Editing a nanobody against a PTS IIA subunit

Our target is the lactose/cellobiose-specific IIA subunit of the PTS system from Bacillota.

Here is its sequence: MEDIETLLMQIISYSGDCKSSCIEALDLFKEEDYSQANSKLESAYNSLLKAKKIHAKLLSESVDSSTMQISLFLVHAEDQMMSAETIITLVRKFLEIIKKEEGKSND

And here is the starting nanobody, numbered sequentially along the chain: QVQLVESGGGSVQAGGSLRLSCAASGNIDILDAVGWFRQAPGKEREGVAALDLDSGSTYYADSVKGRFTVSLDNAKNTVYLQMNSLKPEDTALYYCAANLFARPSQALKAGVYIYWGQGTQVTVSA

In silico complex, binder last:
């Protein structure tokens, strides 16, 4: 397996982990298990960070040695990472809305 | 990973003041709130003060209201706990903690905090 294909698979895997952890965190917040929910949200951020670090390495190596070929596998890795970033951003926004609604209800 | 380091503890006579610092480093952009907790010998850890990093909302335990103030220095990524009119009952190991989300009603609950500092000792003598 090529080094590039391995790195792309890792980006896809970490992006999936981020998305799964985001969904689990929301379920745990719904169940009021705040300790585990915070841990799952941390896991989501860590997974996304790992995907982004690998992506940055690919970009750096592309500039240094050769033009990277565009392939369906590369496109898939890019779309999964952006999907993960979009989902975690929306989850954070949803949690901010919930916090604001609690403030209204408790007044 | 997020790292929290407390400082500013020490000994002071009753009625005195101290300022604790909590310096945060690492991937701190994900943090929602910073809280101060304390644990006296033989007692459970209790929430003292908390600051919501986005809204600036502050929360205080009844036992410290009007005497303690939490604040943020964004430039230094540091949260402060200003402790005035200190009493011997304030003697404890003080911890800085942070979380990624908590409802306002949970701001002083240790269970929602996942990052913890090592603690700094505050001793108030009569």
């Amino acid at each position: 397996m090529e080094d590039i294909e391995t790195l792309l698979m890792q980006i896809i895997s970490y992006s999936g982990d981020c998305k799964s952890s985001c969904i689990e965190a929301l379920d745990l917040f719904k169940e009021e298990d705040y300790s585990q929910a915070n841990s799952k949200l941390e896991s989501a951020y860590n997974s996304l960070l790992k995907a982004k670090k690998i992506h940055a390495k690919l970009l750096s190596e592309s500039v240094d040695s050769s033009t990277m070929q565009i392939s369906l596998f590369l496109v898939h890795a890019e779309d999964q990472m952006m999907s993960a970033e979009t989902i975690i951003t929306l989850v954070r926004k949803f949690l901010e809305i919930i916090k604001k609604e609690e403030g209204k209800s408790n007044d | 990973q997020v790292q929290l380091v407390e400082s500013g503890g020490g000994s002071v006579q009753a009625g005195g003041s101290l300022r604790l610092s909590c310096a945060a480093s690492g991937n701190i952009d994900i943090l929602d709130a910073v809280g101060w907790f304390r644990q006296a010998p033989g007692k459970e850890r209790e929430g003292v003060a908390a600051l919501d990093l986005d809204s600036g909302s502050t929360y205080y335990a009844d036992s410290v209201k009007g005497r303690f103030t939490v604040s943020l220095d964004n430039a230094k990524n540091t949260v402060y706990l200003q402790m005035n009119s200190l009493k011997p009952e304030d003697t404890a190991l003080y911890y800085c903690a942070a979380n990624l989300f908590a409802r306002p009603s949970q701001a002083l609950k240790a269970g929602v905090y996942i990052y913890w500092g090592q603690g700094t000792q505050v001793t108030v003598s009569a």

Every structure and binding outcome we discuss is a computed prediction, with no measurement behind it.

We begin in the nanobody's CDR3 loop, changing isoleucine 114 to arginine. The predicted verdict is detrimental. Ile114 rests against the target's Asn38 and Glu42, and arginine adds a salt bridge to that glutamate. But the binder's Ser105 and Val112 lose their hydrogen bonds to the target, which may outweigh the new charge pair. The starting design remains our baseline, the best so far.

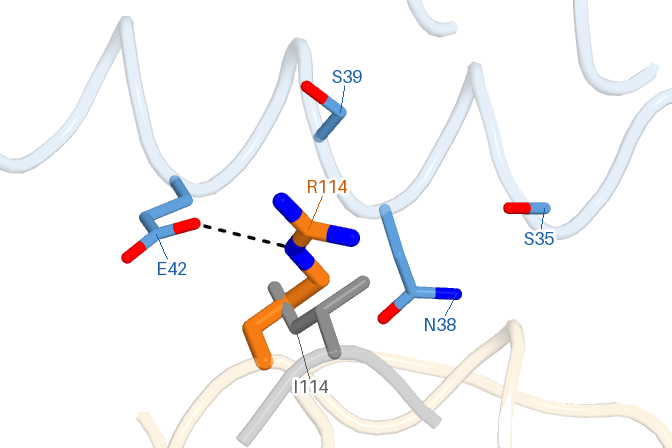
Isoleucine 114 to arginine, with the old side chain gray, the new one orange, and target residues including Asn38 and Glu42 blue. These views use one predicted model apiece and draw its polar contacts as dashes; only those that persist from model to model count as bonds in the text.

Carrying arginine 103 to leucine, proline 104 to alanine and valine 112 to leucine, all in CDR3, the modelled complex appears as stable as the baseline. Arg103 gives up a salt bridge to target Glu102 and a hydrogen bond to target Tyr34, though leucine still lies against both. The backbone gains a hydrogen bond at Ala104 and loses one at Leu112, so the changes may cancel. We keep none of them.

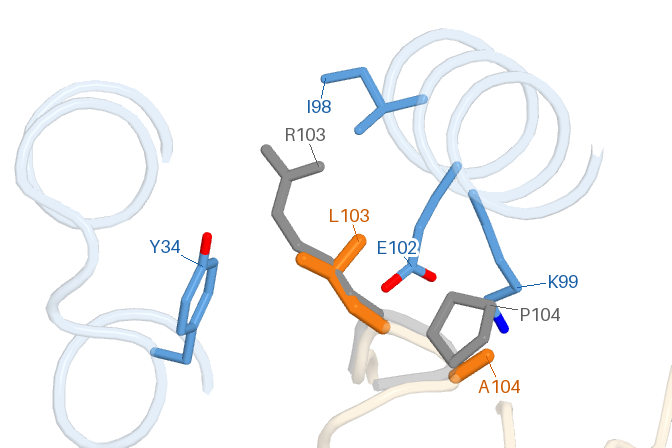
Arginine 103 to leucine and proline 104 to alanine, beside target Tyr34 and Glu102.

The mutant with isoleucine 30 to glutamine in CDR1, plus arginine 103 to glutamate and glutamine 106 to alanine, is expected to bind less tightly than the baseline. Position 30 keeps its contacts. Glu103, however, puts a negative charge beside target Glu102, and Ala106 hardly reaches target Tyr34. Repulsion and lost packing are both plausible causes.

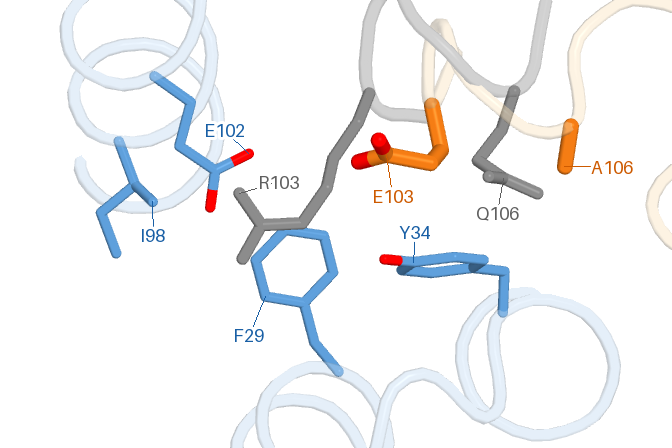
Arginine 103 to glutamate and glutamine 106 to alanine, near target Tyr34 and Glu102.

Now take aspartate 32 to glutamate, leucine 100 to isoleucine and serine 105 to threonine. The computed verdict is strongly detrimental, and the contacts do little to explain it. Glu32 still pairs with target Lys99, and Ile100 still sits against target Leu41, Glu42 and Tyr45, though Thr105 loses a backbone hydrogen bond. Even conservative edits can be costly together.

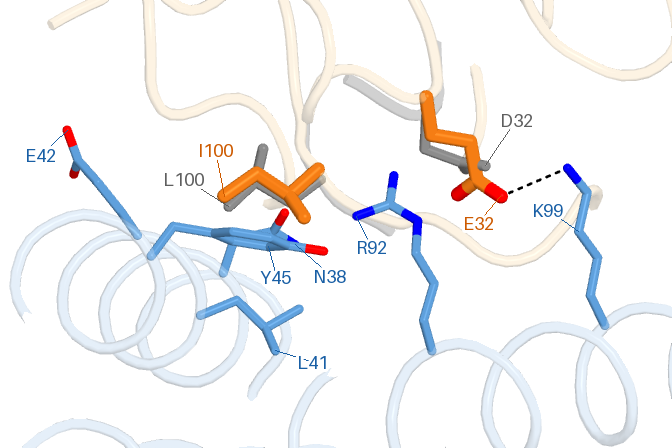
Leucine 100 to isoleucine and aspartate 32 to glutamate, with target Leu41, Tyr45 and Lys99.

With asparagine 99 to glycine, leucine 100 to threonine, arginine 103 to aspartate and isoleucine 114 to valine, the predicted complex appears far less stable than the baseline. The nanobody cannot be placed reliably, so we have no new contacts to read. We can only suspect the smaller side chains at 100 and 114, a looser CDR3, or an acid where arginine faced target Glu102.

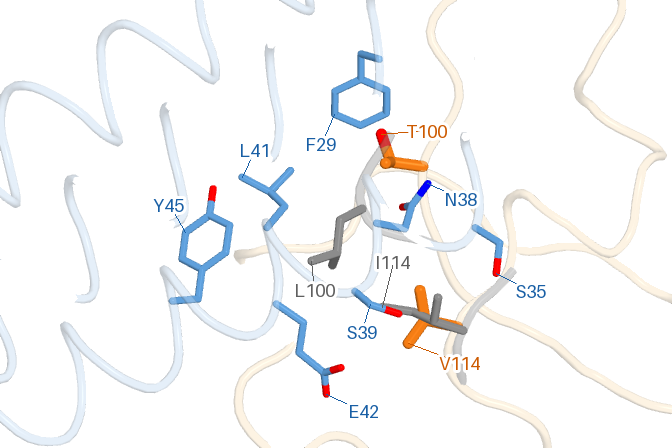
Leucine 100 to threonine and isoleucine 114 to valine, laid onto the baseline's pose near target Asn38, Glu42 and Tyr45.

Next come serine 57 to arginine, alanine 107 to methionine, glycine 111 to asparagine and valine 112 to alanine. This mutant is predicted to bind more tightly than the baseline. In CDR2, where serine had no lasting contact, Arg57 forms a salt bridge with target Asp107. In CDR3, Asn111 makes a backbone-to-backbone hydrogen bond with target Ser35, Met107 grazes target Lys99, and Ala112 eases away from target Tyr34. The new polar contacts may be responsible, though no edit is isolated. All four enter the baseline.

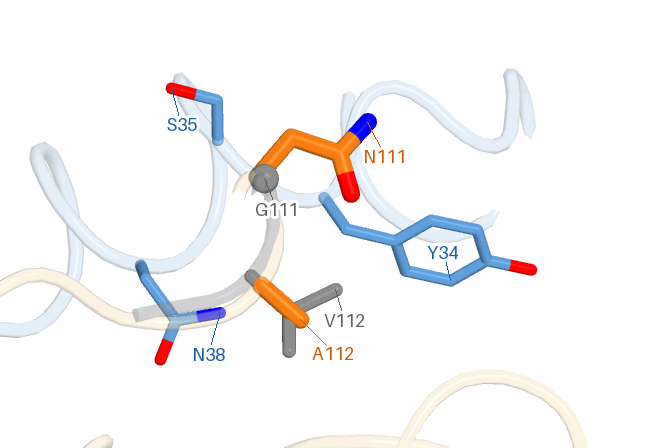
Valine 112 to alanine and glycine 111 to asparagine, beside target Tyr34, Ser35 and Asn38.

For aspartate 32 to arginine in CDR1, the predicted verdict is inconsequential. The salt bridge to target Lys99 disappears, and arginine settles against target Arg92 despite their like charges. Perhaps that packing compensates, or the bridge contributes little. Asp32 stays.

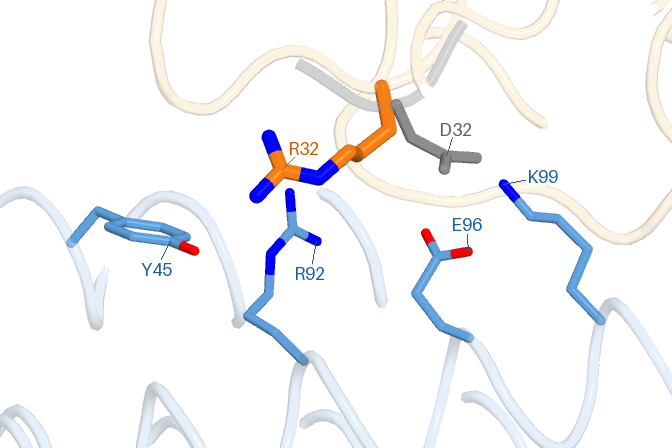
Aspartate 32 to arginine, with target Arg92 and Lys99.

Carrying asparagine 99 to threonine in CDR3, the modelled complex appears more stable than the baseline. Asparagine only brushes target Asn38, whereas threonine hydrogen-bonds to it. The backbones of binder Ile30 and Leu100 also engage target Arg92 in place of binder Asp29, while binder Arg103 leaves target Tyr34. This lone edit earns the credit, possibly because its small, branched side chain helps seat the loop. We carry it forward.

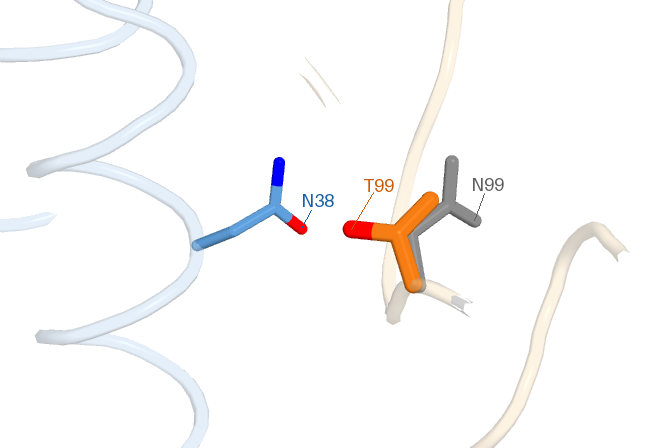
Asparagine 99 to threonine, next to target Asn38.

The aspartate 54 to serine mutant is expected to bind as well as the baseline. This CDR2 edit removes a negative charge near target Glu96 and adds a hydrogen bond to target Lys99. That sounds favorable, but apparently counts for little alone, and the baseline stands.

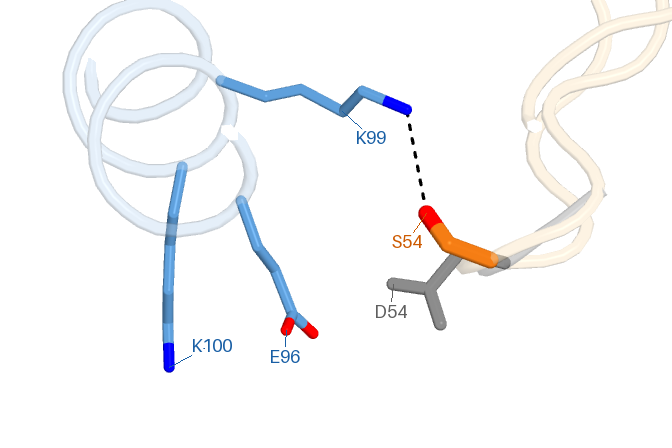
Aspartate 54 to serine, near target Glu96 and Lys99.

Now combine aspartate 54 to serine with arginine 103 to leucine and proline 104 to lysine. The computed verdict is beneficial. Leu103 trades arginine's salt bridge for packing across target Tyr34, Lys99 and Glu102. The backbone of Lys104 bonds to target Glu102, and that of binder Ala102 to target Lys99. Proline restricts the backbone and lacks an amide hydrogen, so replacing it may let the loop fit better. We cannot separate that from its companions, and all three join the baseline.

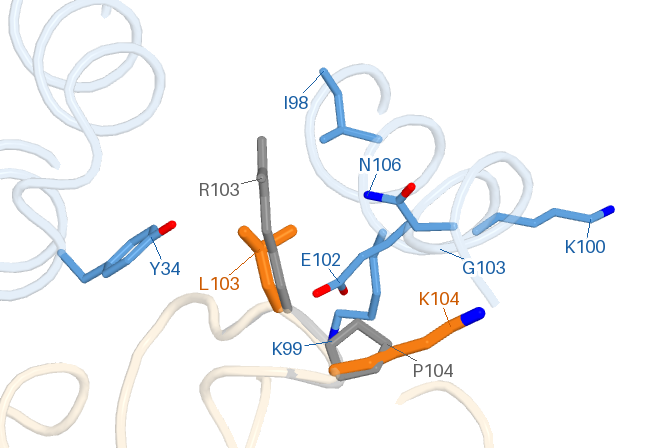
Proline 104 to lysine and arginine 103 to leucine, with target Tyr34, Lys99 and Glu102.

With threonine 99 to lysine, phenylalanine 101 to tryptophan and lysine 104 to aspartate, the predicted complex appears far less stable than the baseline. Trp101 keeps phenylalanine's contacts and reaches target Ile98. But the binder's new lysine loses the bond to target Asn38 and approaches the target's own Lys99, while Asp104 sits near target Glu102. These like-charge pairs are the natural suspects.

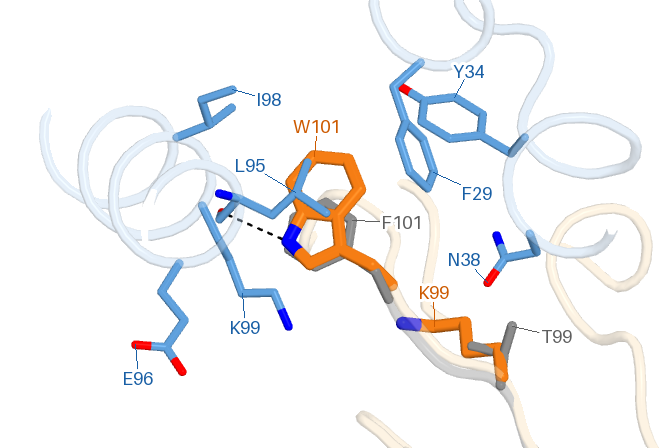
Phenylalanine 101 to tryptophan and threonine 99 to lysine, among target Phe29, Asn38, Ile98 and Lys99.

Changing tyrosine 115 to asparagine should, by prediction, leave binding level with the baseline. Tyrosine leans on target Glu42 and hydrogen-bonds to it, while the shorter asparagine scarcely reaches it. This contact at the end of CDR3 therefore seems dispensable, though we retain Tyr115.

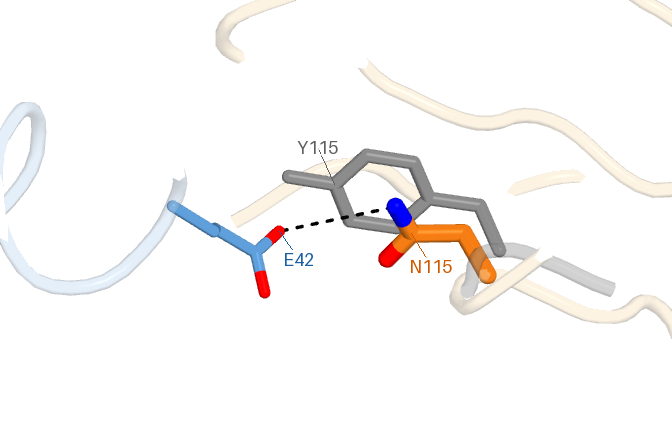
Tyrosine 115 to asparagine, beside target Glu42.

Consider threonine 99 to proline, lysine 104 to proline, methionine 107 to alanine and asparagine 111 to glycine. The predicted verdict is detrimental. Pro99 loses the hydrogen bond to target Asn38, and the backbone bonds from binder positions 102 and 104 disappear, consistent with prolines constraining the loop. Gly111 keeps the bond to target Ser35, so that contact does not require asparagine.

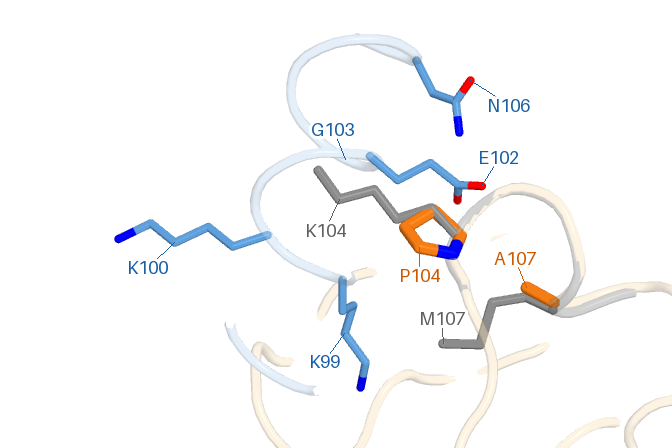
Lysine 104 to proline and methionine 107 to alanine, near target Lys99 and Glu102.

Carrying leucine 100 to tryptophan, glutamine 106 to methionine and isoleucine 114 to leucine, the modelled complex appears much less stable than the baseline. Each position keeps its packing partners, but Trp100 loses the backbone bond to target Arg92. The bulky ring may fit poorly, although the contacts alone hardly explain so large a drop.

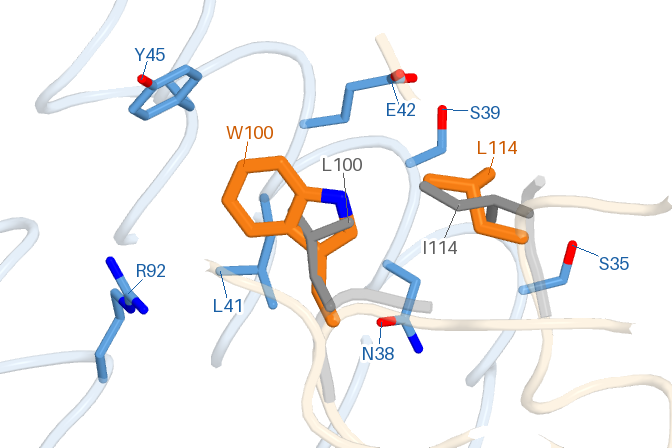
Leucine 100 to tryptophan and isoleucine 114 to leucine, with target Glu42, Tyr45 and Arg92.

The mutant with leucine 31 to aspartate, aspartate 32 to tyrosine and alanine 112 to methionine is expected to bind less tightly than the baseline. Met112 gains packing against target Tyr34, but Asp31 brings a like charge to target Glu96, and Tyr32 drops the salt bridge. Binder Ile30 and Leu100 also lose their backbone bonds to target Arg92, suggesting that a disturbance in CDR1 spreads to CDR3.

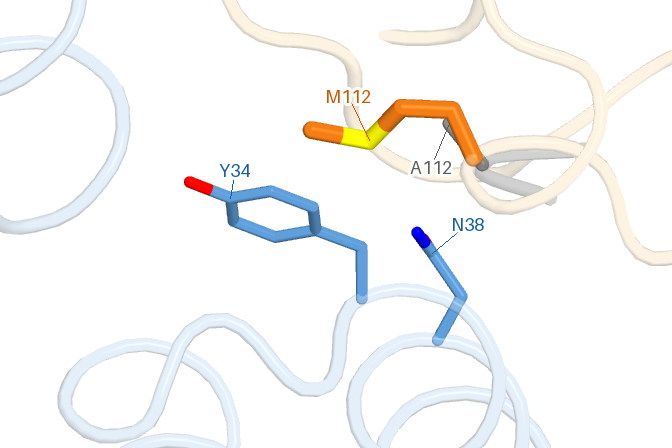
Alanine 112 to methionine, beside target Tyr34 and Asn38.

For phenylalanine 101 to tyrosine, the computed verdict is inconsequential. Either ring nestles against target Phe29, Leu95 and Lys99. Tyrosine adds hydrogen bonds to the target's backbone, which may only repay the cost of taking its hydroxyl out of water. Phe101 stays.

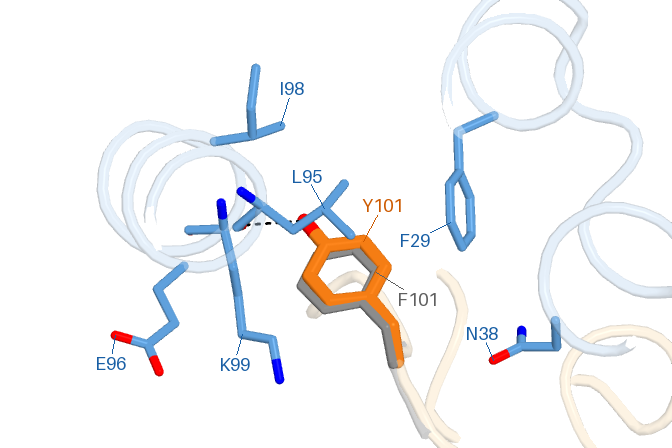
Phenylalanine 101 to tyrosine, among target Phe29, Leu95 and Lys99.

With threonine 99 to leucine, leucine 103 to lysine and lysine 104 to glutamate, the predicted complex appears less stable than the baseline. Leucine's side chain cannot hydrogen-bond to target Asn38, Lys103 leaves target Lys99, and Glu104 keeps only glancing contacts. Binder Ala102 and Ser105 lose backbone bonds too, so this stretch seems to loosen.

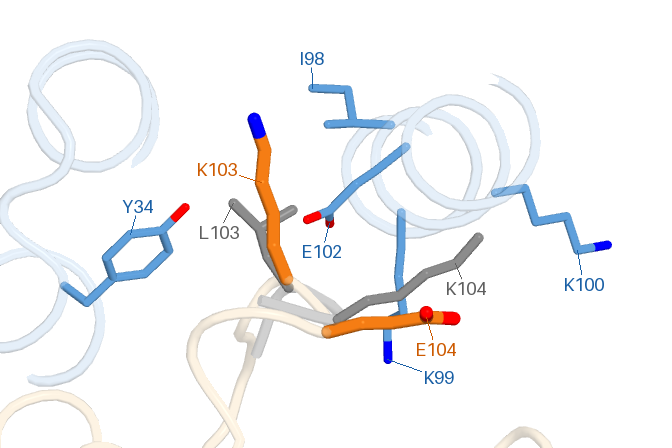
Leucine 103 to lysine and lysine 104 to glutamate, near target Tyr34, Lys99 and Glu102.

Take leucine 100 to arginine, phenylalanine 101 to methionine, asparagine 111 to aspartate and isoleucine 114 to asparagine. This mutant is predicted to bind far less tightly than the baseline. Arg100 gains a salt bridge to target Glu42 but gives up packing against target Leu41, along with its backbone bonds. Met101 loses target Lys99, Asp111 loses the bond to target Ser35, and Asn114 makes little contact. The added charge pair apparently cannot replace so much close fit.

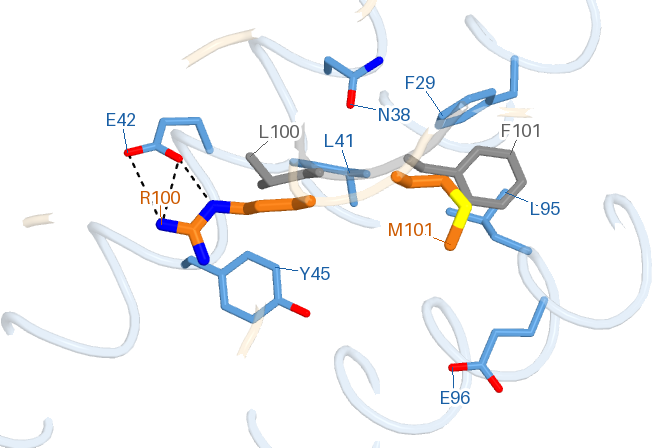
Phenylalanine 101 to methionine and leucine 100 to arginine, with target Phe29, Leu41, Glu42 and Leu95.

For phenylalanine 101 to tryptophan, leucine 103 to alanine and alanine 112 to valine, the predicted verdict is inconsequential. Trp101 extends to target Tyr34 and Ile98, and Val112 also meets that tyrosine, while Ala103 sheds packing and binder Asn111 loses its backbone bond. Gains and losses may balance, and the baseline is unchanged.

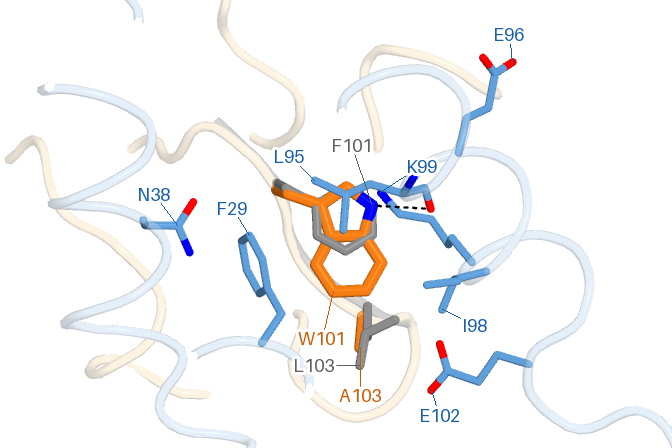
Phenylalanine 101 to tryptophan and leucine 103 to alanine, near target Phe29, Ile98 and Glu102.

Our best design overall thus carries Ser54, Arg57, Thr99, Leu103, Lys104, Met107, Asn111 and Ala112. It is predicted to bind far better than the start, with a confidently modelled interface.

Here is its sequence: QVQLVESGGGSVQAGGSLRLSCAASGNIDILDAVGWFRQAPGKEREGVAALDLSSGRTYYADSVKGRFTVSLDNAKNTVYLQMNSLKPEDTALYYCAATLFALKSQMLKANAYIYWGQGTQVTVSA

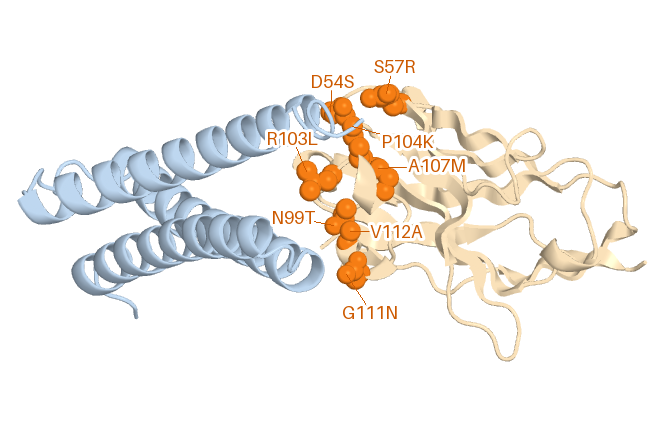
The whole final complex, with the target pale blue, the binder pale orange, and side chains that differ from the start as orange spheres.

So what does this target want? The predictions favor an interface carried mainly by CDR3, with leucine at 100 against target Leu41, Glu42 and Tyr45, and an aromatic ring at 101 against target Phe29, Leu95 and Lys99. Every mutant replacing Leu100 fares far worse, though always with other edits present. Position 101 accepts tyrosine and, in one combination, tryptophan.

Around that core, the predictions favor threonine at binder position 99, bonding to target Asn38, and a backbone free to bond to target Arg92, Lys99 and Glu102. Leu103 and Lys104 are favored as a group with Ser54, as are Arg57, Met107, Asn111 and Ala112 together, while positions 32 and 115 each tolerate a substitution. The predictions argue against acids at 103 or 104 facing target Glu102, against combinations that put lysine, leucine or proline at 99, and against buying a salt bridge at the expense of existing packing and backbone hydrogen bonds.